The target is the allosteric (dimerisation) domain-containing protein of 2-isopropylmalate synthase LeuA, from Actinomycetota.

Target sequence: MFERPAIISIEESAAEDHTRVAITLSWHDERYRGEAVGLSDPALRPRLVGEATLRAVEQVAHNRIRLRLGAVATTDLGPSQVAMAQVELDGDNGPFVGSALLKDRDASAATVRAVLDAINRRLEQVL

Starting nanobody, numbered sequentially: EVQLVESGGGLVQAGGSLRLSCAASGFTSGYALAYWYRQAPGKEREWVAAIDSFDNTAYADSVKGRFTISRDNSKNTVYLQMNSLKPEDTAVYYCNVRLIRPGGGEDEYWGQGTQVTVSS

Computed backbone of the complex, before any changes:
């Protein structure tokens, strides 16, 4: 069974005109941080979370892979909400898709999990 | 040192189009967020459009649907395509870049501006 990086923290700080997101992942007792900075539009927040997550994953992989975020979305699935992510890997087949349920309406955490879900099998091949 | 140079301004009839360019030089590493502002005579400078490192964009309501911001990283250039121009769009247009470094340091740069004049 493939081990996966675990979420340590999701840090978001918003200024008037830009927002910084930092994601810290844990893998084999080491911590890996990724960050992204973009526009402070709340509608763009999930994309910024996804970008920061990919930067953190690239650190877990010691820059052996380069990832691009294709899309992120949140949608209803019956009484639940689901985060979905589409991720692309340079020089590989794609896109890869992942999803995760929101818990307590935490779209940021669900987005991180959806991104990890999209690429978990590819991470197995390089970690 | 980062330097920004705007170009592409000029005189145009209402309903016409112009494309502004903002060429950056002296670029350093970090997240570059680019903005267009404009300032009409006797008015405060106002925000027009923004683009981040991921090509997400945002626009002021007064230009939405008419203006398009874009970038070409191979030329270190940001563009503002302005269509369906109105006399109210007459202003000096300024390029603004914020460089946000890993770890939180931030620098802000402004160009000298380019004049856009829309006649009826």
């Amino acid at each position: 069974m493939f081990e996966r990086p675990a979420i340590i923290s999701i840090e978001e700080s918003a200024a008037e005109d830009h927002t910084r997101v930092a994601i810290t992942l844990s893998w084999h007792d080491e911590r890996y941080r990724g960050e992204a900075v973009g526009l402070s539009d709340p509608a763009l927040r999930p994309r910024l979370v996804g970008e920061a997550t990919l930067r953190a994953v690239e650190q877990v992989a010691h820059n052996r892979i380069r990832l691009r975020l294709g899309a992120v979305a949140t949608t209803d699935l019956g009484p639940s909400q689901v985060a979905m992510a589409q991720v692309e890997l340079d020089g590989d087949n794609g896109p890869f898709v992942g999803s995760a349920l929101l818990k307590d309406r935490d779209a940021s955490a669900a987005t991180v999990r959806a991104v990890l879900d999209a690429i978990n099998r590819r991470l197995e091949q390089v970690l | 040192e980062v330097q920004l140079v705007e170009s592409g301004g000029g005189l145009v009839q209402a309903g016409g189009s112009l494309r502004l360019s903002c060429a950056a030089s002296g670029f350093t590493s970090g997240y570059a967020l680019a903005y267009w502002y404009r300032q009409a005579p006797g008015k405060e400078r106002e925000w027009v459009a923004a683009i981040d490192s991921f090509d997400n964009t945002a626009y002021a309501d007064s230009v939405k649907g008419r203006f398009t911001i874009s970038r070409d990283n191979s030329k270190n250039t940001v563009y503002l395509q302005m269509n369906s121009l109105k006399p109210e769009d007459t202003a000096v247009y300024y390029c603004n870049v914020r460089l946000i470094r890993p770890g939180g340091g931030e620098d802000e740069y402004w160009g000298q501006g380019t004049q856009v004049t829309v006649s009826s």

All structures and binding outcomes here are computed predictions, not measurements.

Step 1 makes F54Y in CDR2 and E106F in CDR3. Binder Phe54 packs against target Ala36, Leu48 and Glu51, while binder Glu106 only grazes target His18. Predicted verdict: a gain, and both edits carry forward. Tyr54 keeps Leu48 and Glu51, and Phe106 lies against His18 and Val37, although binder Tyr31 loses its contacts. A ring plausibly covers this patch better than a carboxylate, but neither edit is tested alone.

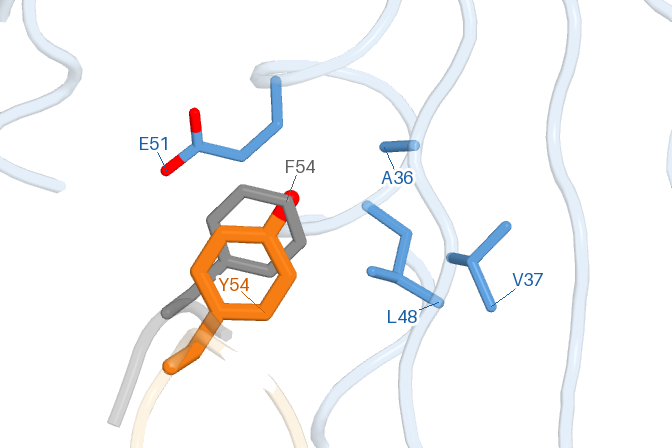
F54Y beside target Ala36, Val37, Leu48 and Glu51, with the old side chain gray, the new one orange and the target blue. Only one of the repeated predictions is pictured each time, with dashes for its possible hydrogen bonds; the text follows the consensus of the predictions, so the two can differ.

Step 2 combines Y31F and L33F in CDR1 with Y54F and N56G in CDR2. Tyr31 has no steady partner, Leu33 touches target His18, Val37 and Gly38, Tyr54 touches Leu48 and Glu51, and Asn56 touches Leu44. The variant is predicted to bind about as tightly as the best design so far, which stays. Phe33 adds target Leu39 and Phe54 regains Ala36, but Gly56 hardly reaches Leu44, so gains and losses may cancel.

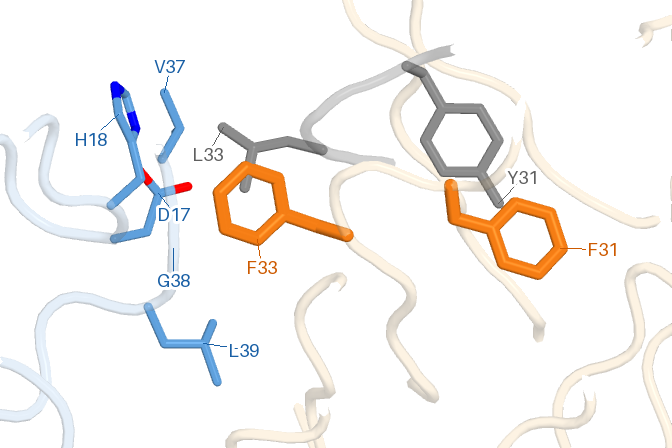
L33F and Y31F with target Asp17, His18, Val37, Gly38 and Leu39.

Step 3 makes L33I and N56V, where Leu33 rests on target His18, Val37 and Gly38, and Asn56 on Leu44. Predicted affinity falls, and the edits are dropped. Ile33 trades Val37 for Leu39, and Val56 keeps Leu44. Binder Ala32 and Phe106 also leave Val37, and binder Gly105 loses a backbone hydrogen bond to target Arg20. These shifts do not single out a cause.

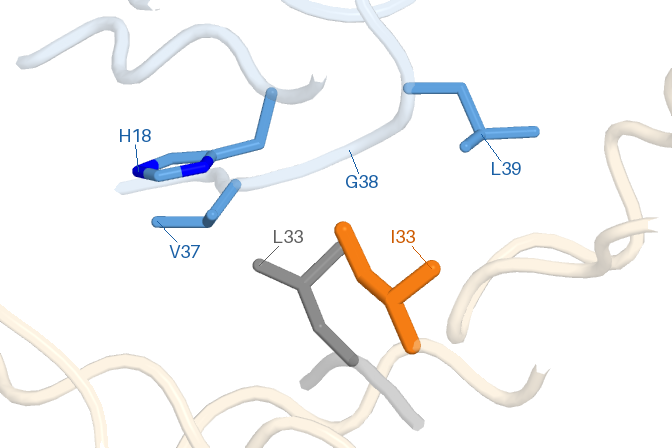
L33I with target His18, Val37, Gly38 and Leu39.

Step 4 makes A50V, N56V, R98H and G103W. Ala50 brushes target Leu39, Asn56 touches Leu44, Arg98 in CDR3 forms a salt bridge with Asp17, and Gly103 skims Arg33 and Glu35. The model rates binding about the same, so nothing is kept. The nanobody docks differently, however, with Val50 on target Leu101, Val56 on Lys103 and Arg113, and His98 on Leu77. The tie therefore says little about whether the original site tolerates these edits.

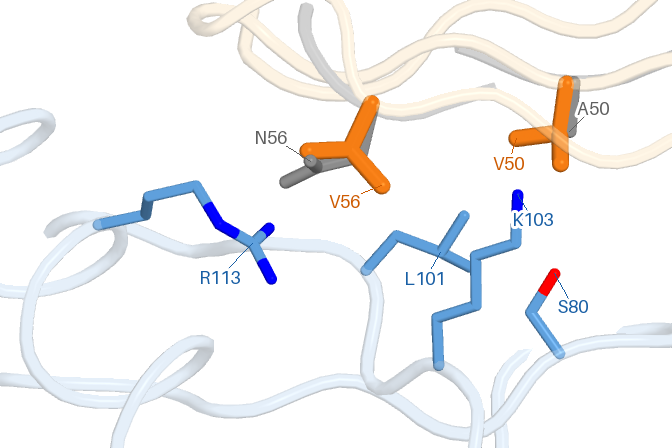
N56V and A50V near target Ser80, Leu101, Lys103 and Arg113, with the old binder laid onto the new pose.

Step 5 makes D52S, G104L, G105A and F106Y. Asp52 in CDR2 packs against target Gly38 and Leu39 and hydrogen-bonds to the Leu39 backbone. Gly104 grazes Arg20 and Glu35, Gly105 bonds to Arg20, and Phe106 covers His18 and Val37. Predicted binding worsens sharply, and the set is discarded. Leu104 reaches target Ser13 and Ala14, but the Leu39 and Arg20 bonds disappear, and Tyr106 keeps only His18. Serine may be too short to replace aspartate, and the loop may need its flexible glycines.

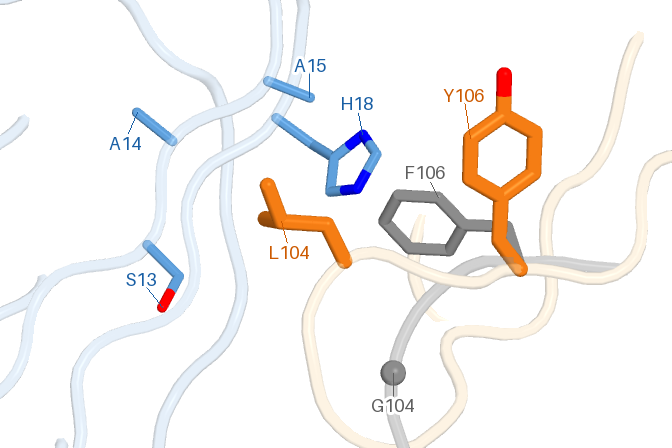
G104L and F106Y near target Ser13, Ala14, Ala15 and His18, with the old binder laid onto the new pose.

Step 6 makes D55L, at a CDR2 position without a steady partner, and I100F, where the CDR3 isoleucine touches target Val37. Predicted verdict: neutral, so neither is kept. Leu55 also finds no partner, while the larger Phe100 spans His18 and Val37. Loss of the bond from binder Gly105 to target Arg20 may offset that extra packing.

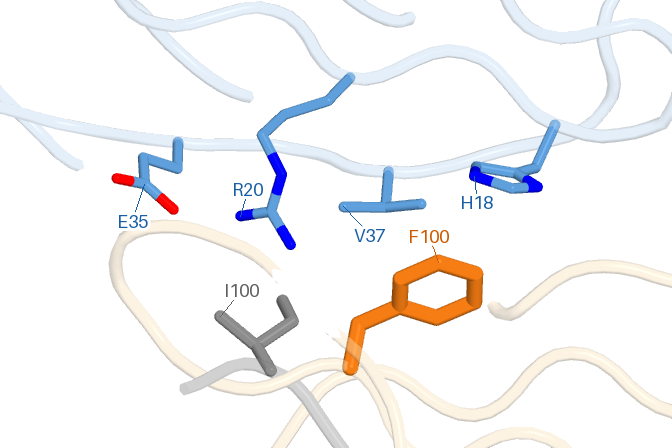
I100F with target His18, Arg20, Glu35 and Val37.

Step 7 makes I51L, R98L, I100L and G104N. Ile51 lightly touches target Leu39, Arg98 pairs with Asp17, Ile100 rests on Val37, and Gly104 skims Arg20 and Glu35. The complex is predicted to be far weaker than with the best design so far, and the edits are dropped. No reliable docking emerges, so there are no contacts to read. Leucine cannot form the salt bridge to Asp17, which makes R98L one suspect among the four.

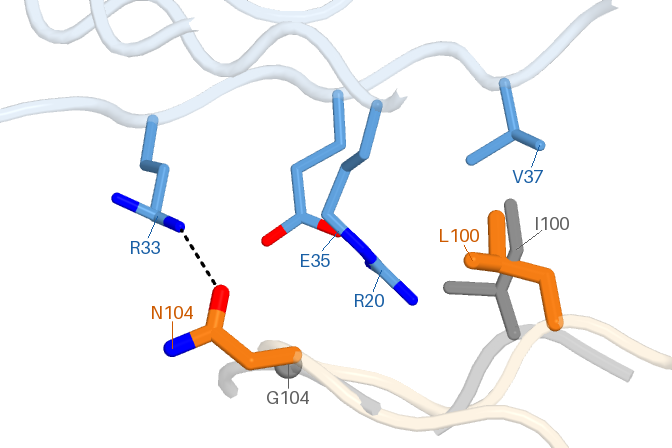
G104N and I100L with target Arg20, Arg33, Glu35 and Val37.

Step 8 pairs L33I with Y54F. Leu33 contacts target His18, Val37 and Gly38, and Tyr54 contacts Leu48 and Glu51. Predicted affinity declines, and the pair is set aside. Phe54 adds Ala36, but Ile33 keeps only His18 and Gly38, and binder Ala32 and Phe106 again leave Val37. The resemblance to step 3 suggests that isoleucine, which branches closer to the backbone than leucine, fits less well in these surroundings.

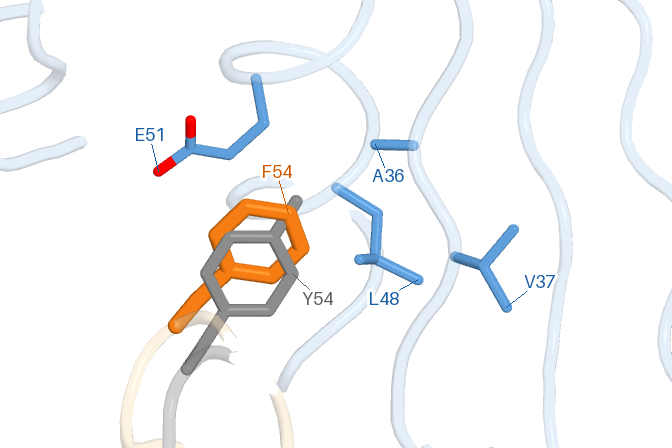
Y54F with target Ala36, Val37, Leu48 and Glu51.

Step 9 makes Y35N and D52Q. Tyr35 in CDR1 hydrogen-bonds to target Asp17, and Asp52 to the Leu39 backbone. The model says the interface weakens greatly, so neither edit stays. The binding pose becomes uncertain. Asparagine is much shorter than tyrosine, and glutamine is longer than aspartate and uncharged, so both hydrogen bonds may be disrupted.

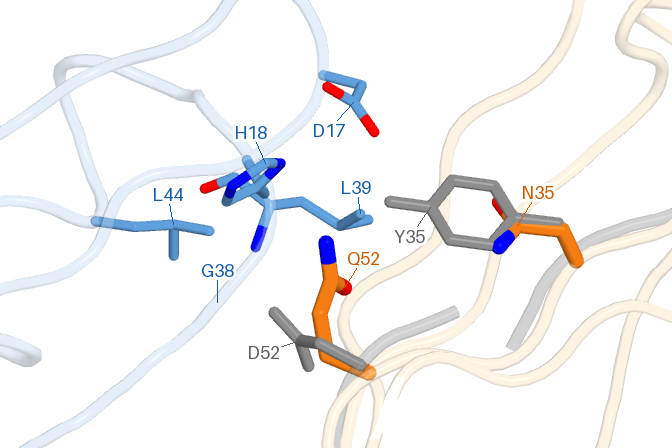
D52Q and Y35N near target Asp17, His18, Gly38, Leu39 and Leu44, with the variant laid onto the earlier pose.

Step 10 makes L33N, S53D, I100F and G105Q. Leu33 touches target His18, Val37 and Gly38, Ser53 grazes Val37, Ile100 packs against it, and Gly105 bonds to Arg20. Binding is predicted to be much worse, and all four are dropped. Asn33 hydrogen-bonds to the Gly38 backbone but gives up His18 and Val37. Phe100 spans those two, Asp53 and Gln105 have no steady partners, and binder Tyr35 loses its bond to target Asp17. The new polar contact apparently cannot make up for the losses.

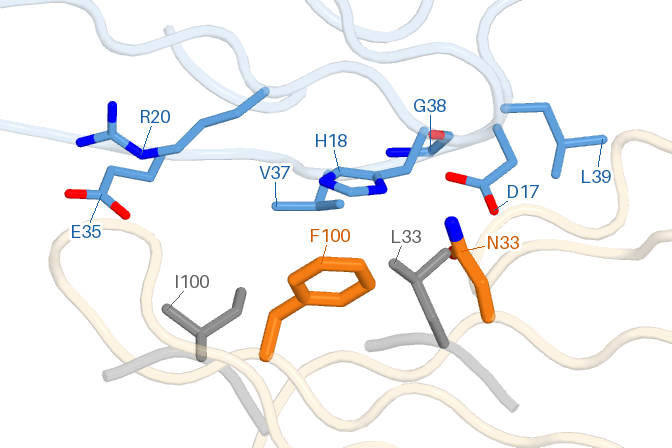
L33N and I100F with target Asp17, His18, Arg20, Glu35, Val37, Gly38 and Leu39.

Step 11 makes G103P and G104E in CDR3, where Gly103 skims target Arg33 and Glu35, and Gly104 skims Arg20 and Glu35. Predicted verdict: little change, and the glycines stay. Pro103 makes a backbone hydrogen bond to Arg33, while Glu104 only brushes Arg20 and forms no salt bridge. These positions seem peripheral, and neither strictly requires glycine.

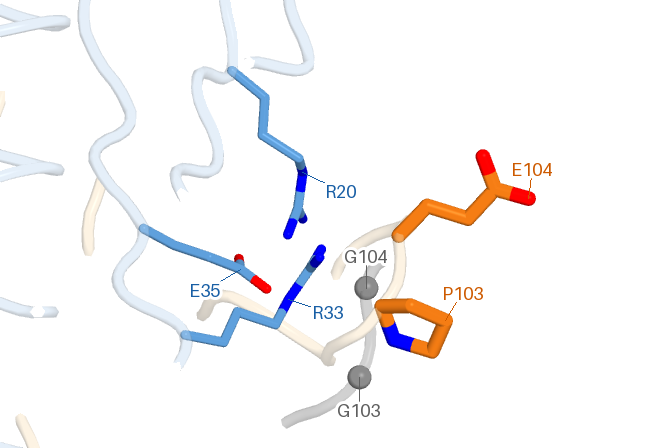
G103P and G104E with target Arg20, Arg33 and Glu35.

Step 12 makes L33P and D52E. Leu33 lies against target His18, Val37 and Gly38, and Asp52 against Gly38 and Leu39, with its hydrogen bond to the latter. The variant is expected to bind far less tightly than the best design so far and is discarded. The model finds no dependable placement. Proline may distort the binder's backbone, and glutamate, despite keeping the charge, may be too long for this spot.

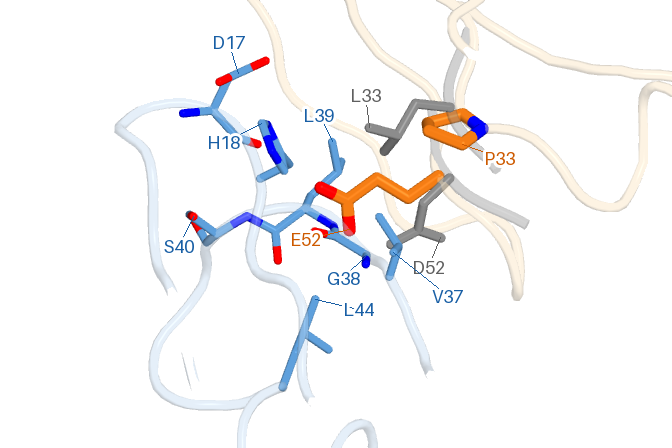
D52E and L33P near target Asp17, His18, Val37, Gly38, Leu39, Ser40 and Leu44, with the variant laid onto the earlier pose.

Step 13 makes D52Y and T57F in CDR2. Asp52 bonds to the backbone of target Leu39, which Thr57 only grazes. Predicted affinity drops, and neither edit is retained. The nanobody shifts to another pose, with Tyr52 on target Leu77, Val82 and Leu101, and Phe57 without a steady partner. A bulky ring probably does not fit where the aspartate sat.

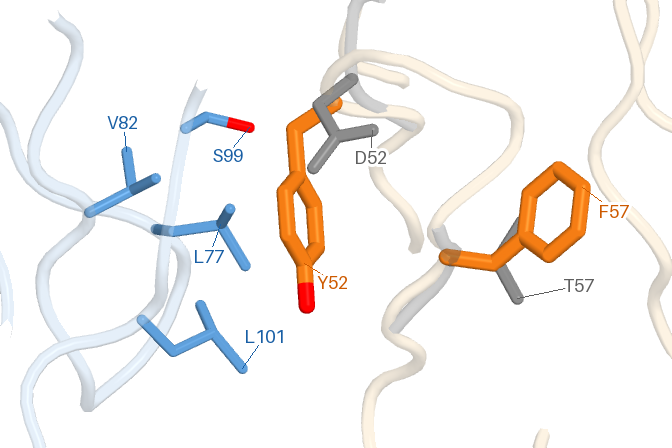
D52Y and T57F near target Leu77, Val82, Ser99 and Leu101, with the old binder laid onto the new pose.

Step 14 makes G30S, L33I, N56V and I100F. Gly30 in CDR1 has no steady partner, Leu33 touches target His18, Val37 and Gly38, Asn56 touches Leu44, and Ile100 touches Val37. The model says the interface strengthens, and this becomes the best design so far. Ile33 sits on Gly38 and Leu39, Val56 on Leu39 and Leu44, and Phe100 on His18 and Val37. Ser30 makes no steady contact, but binder Tyr31 regains a hydrogen bond to the target's Glu35 backbone. L33I and N56V fared worse in step 3, so Phe100 may now cover what Ile33 vacates, though G30S could also contribute.

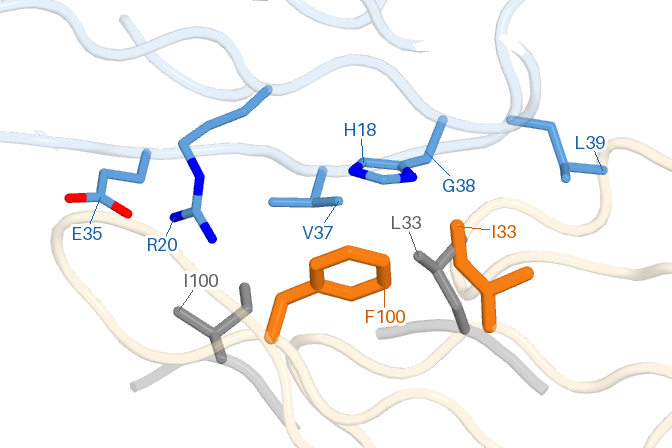
L33I and I100F with target His18, Arg20, Glu35, Val37, Gly38 and Leu39.

Step 15 makes V56P and F106N, where Val56 packs against target Leu39 and Leu44, and Phe106 against His18. Predicted binding worsens greatly, and both are dropped. Pro56 touches Leu44 and Arg47, Asn106 has no steady partner, and binder positions 33, 50 and 56 all lose Leu39. Uncovering both Leu39 and His18 is the likely cost.

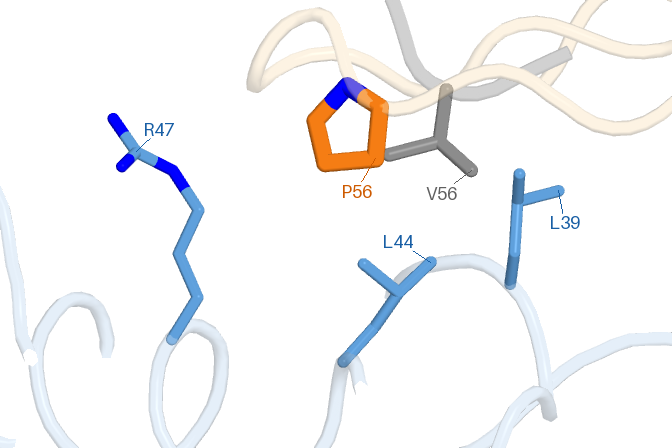
V56P with target Leu39, Leu44 and Arg47.

The overall best is the design from step 14, carrying G30S, L33I, F54Y, N56V, I100F and E106F. Its interface is modelled confidently, and its predicted binding is far better than that of the starting nanobody.

Final sequence: EVQLVESGGGLVQAGGSLRLSCAASGFTSSYAIAYWYRQAPGKEREWVAAIDSYDVTAYADSVKGRFTISRDNSKNTVYLQMNSLKPEDTAVYYCNVRLFRPGGGFDEYWGQGTQVTVSS

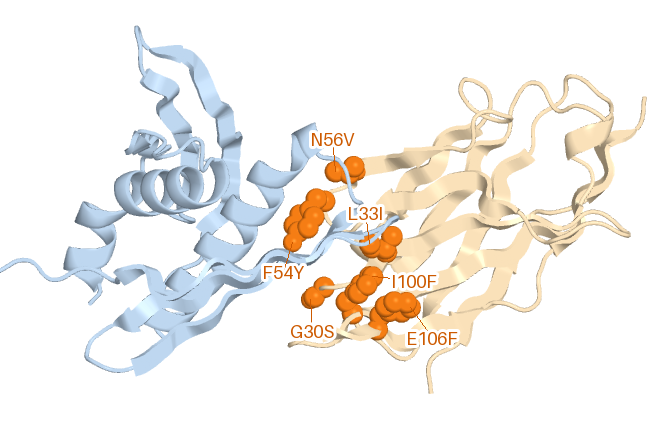
The final complex, with the target pale blue, the binder pale orange and the side chains that differ from the start as orange spheres.

The predictions favor hydrophobic cover over the target's His18, Val37, Leu39 and Leu44. Aromatic rings at binder positions 100 and 106 suit the His18 and Val37 patch. Ile33, Ala50 and Val56 gather around target Leu39, with Val56 also reaching Leu44, and an aromatic residue at binder position 54 lies against helical Leu48 and Glu51. These choices appear interdependent, since Ile33 comes out ahead only alongside Ser30, Val56 and Phe100.

They also favor keeping the polar anchors: binder Asp52 on the target's Leu39 backbone, and binder Tyr35 and Arg98 on target Asp17. Backbone hydrogen bonds from CDR3 to target Arg20 and Glu35 complete the interface. Every variant replacing Asp52 or Gly105 fares worse, and those replacing Tyr35 or Arg98 lose or change the pose. Proline at binder positions 33 or 56 and asparagine at 33 or 106 also look best avoided, although all these warnings come from edits made in combination.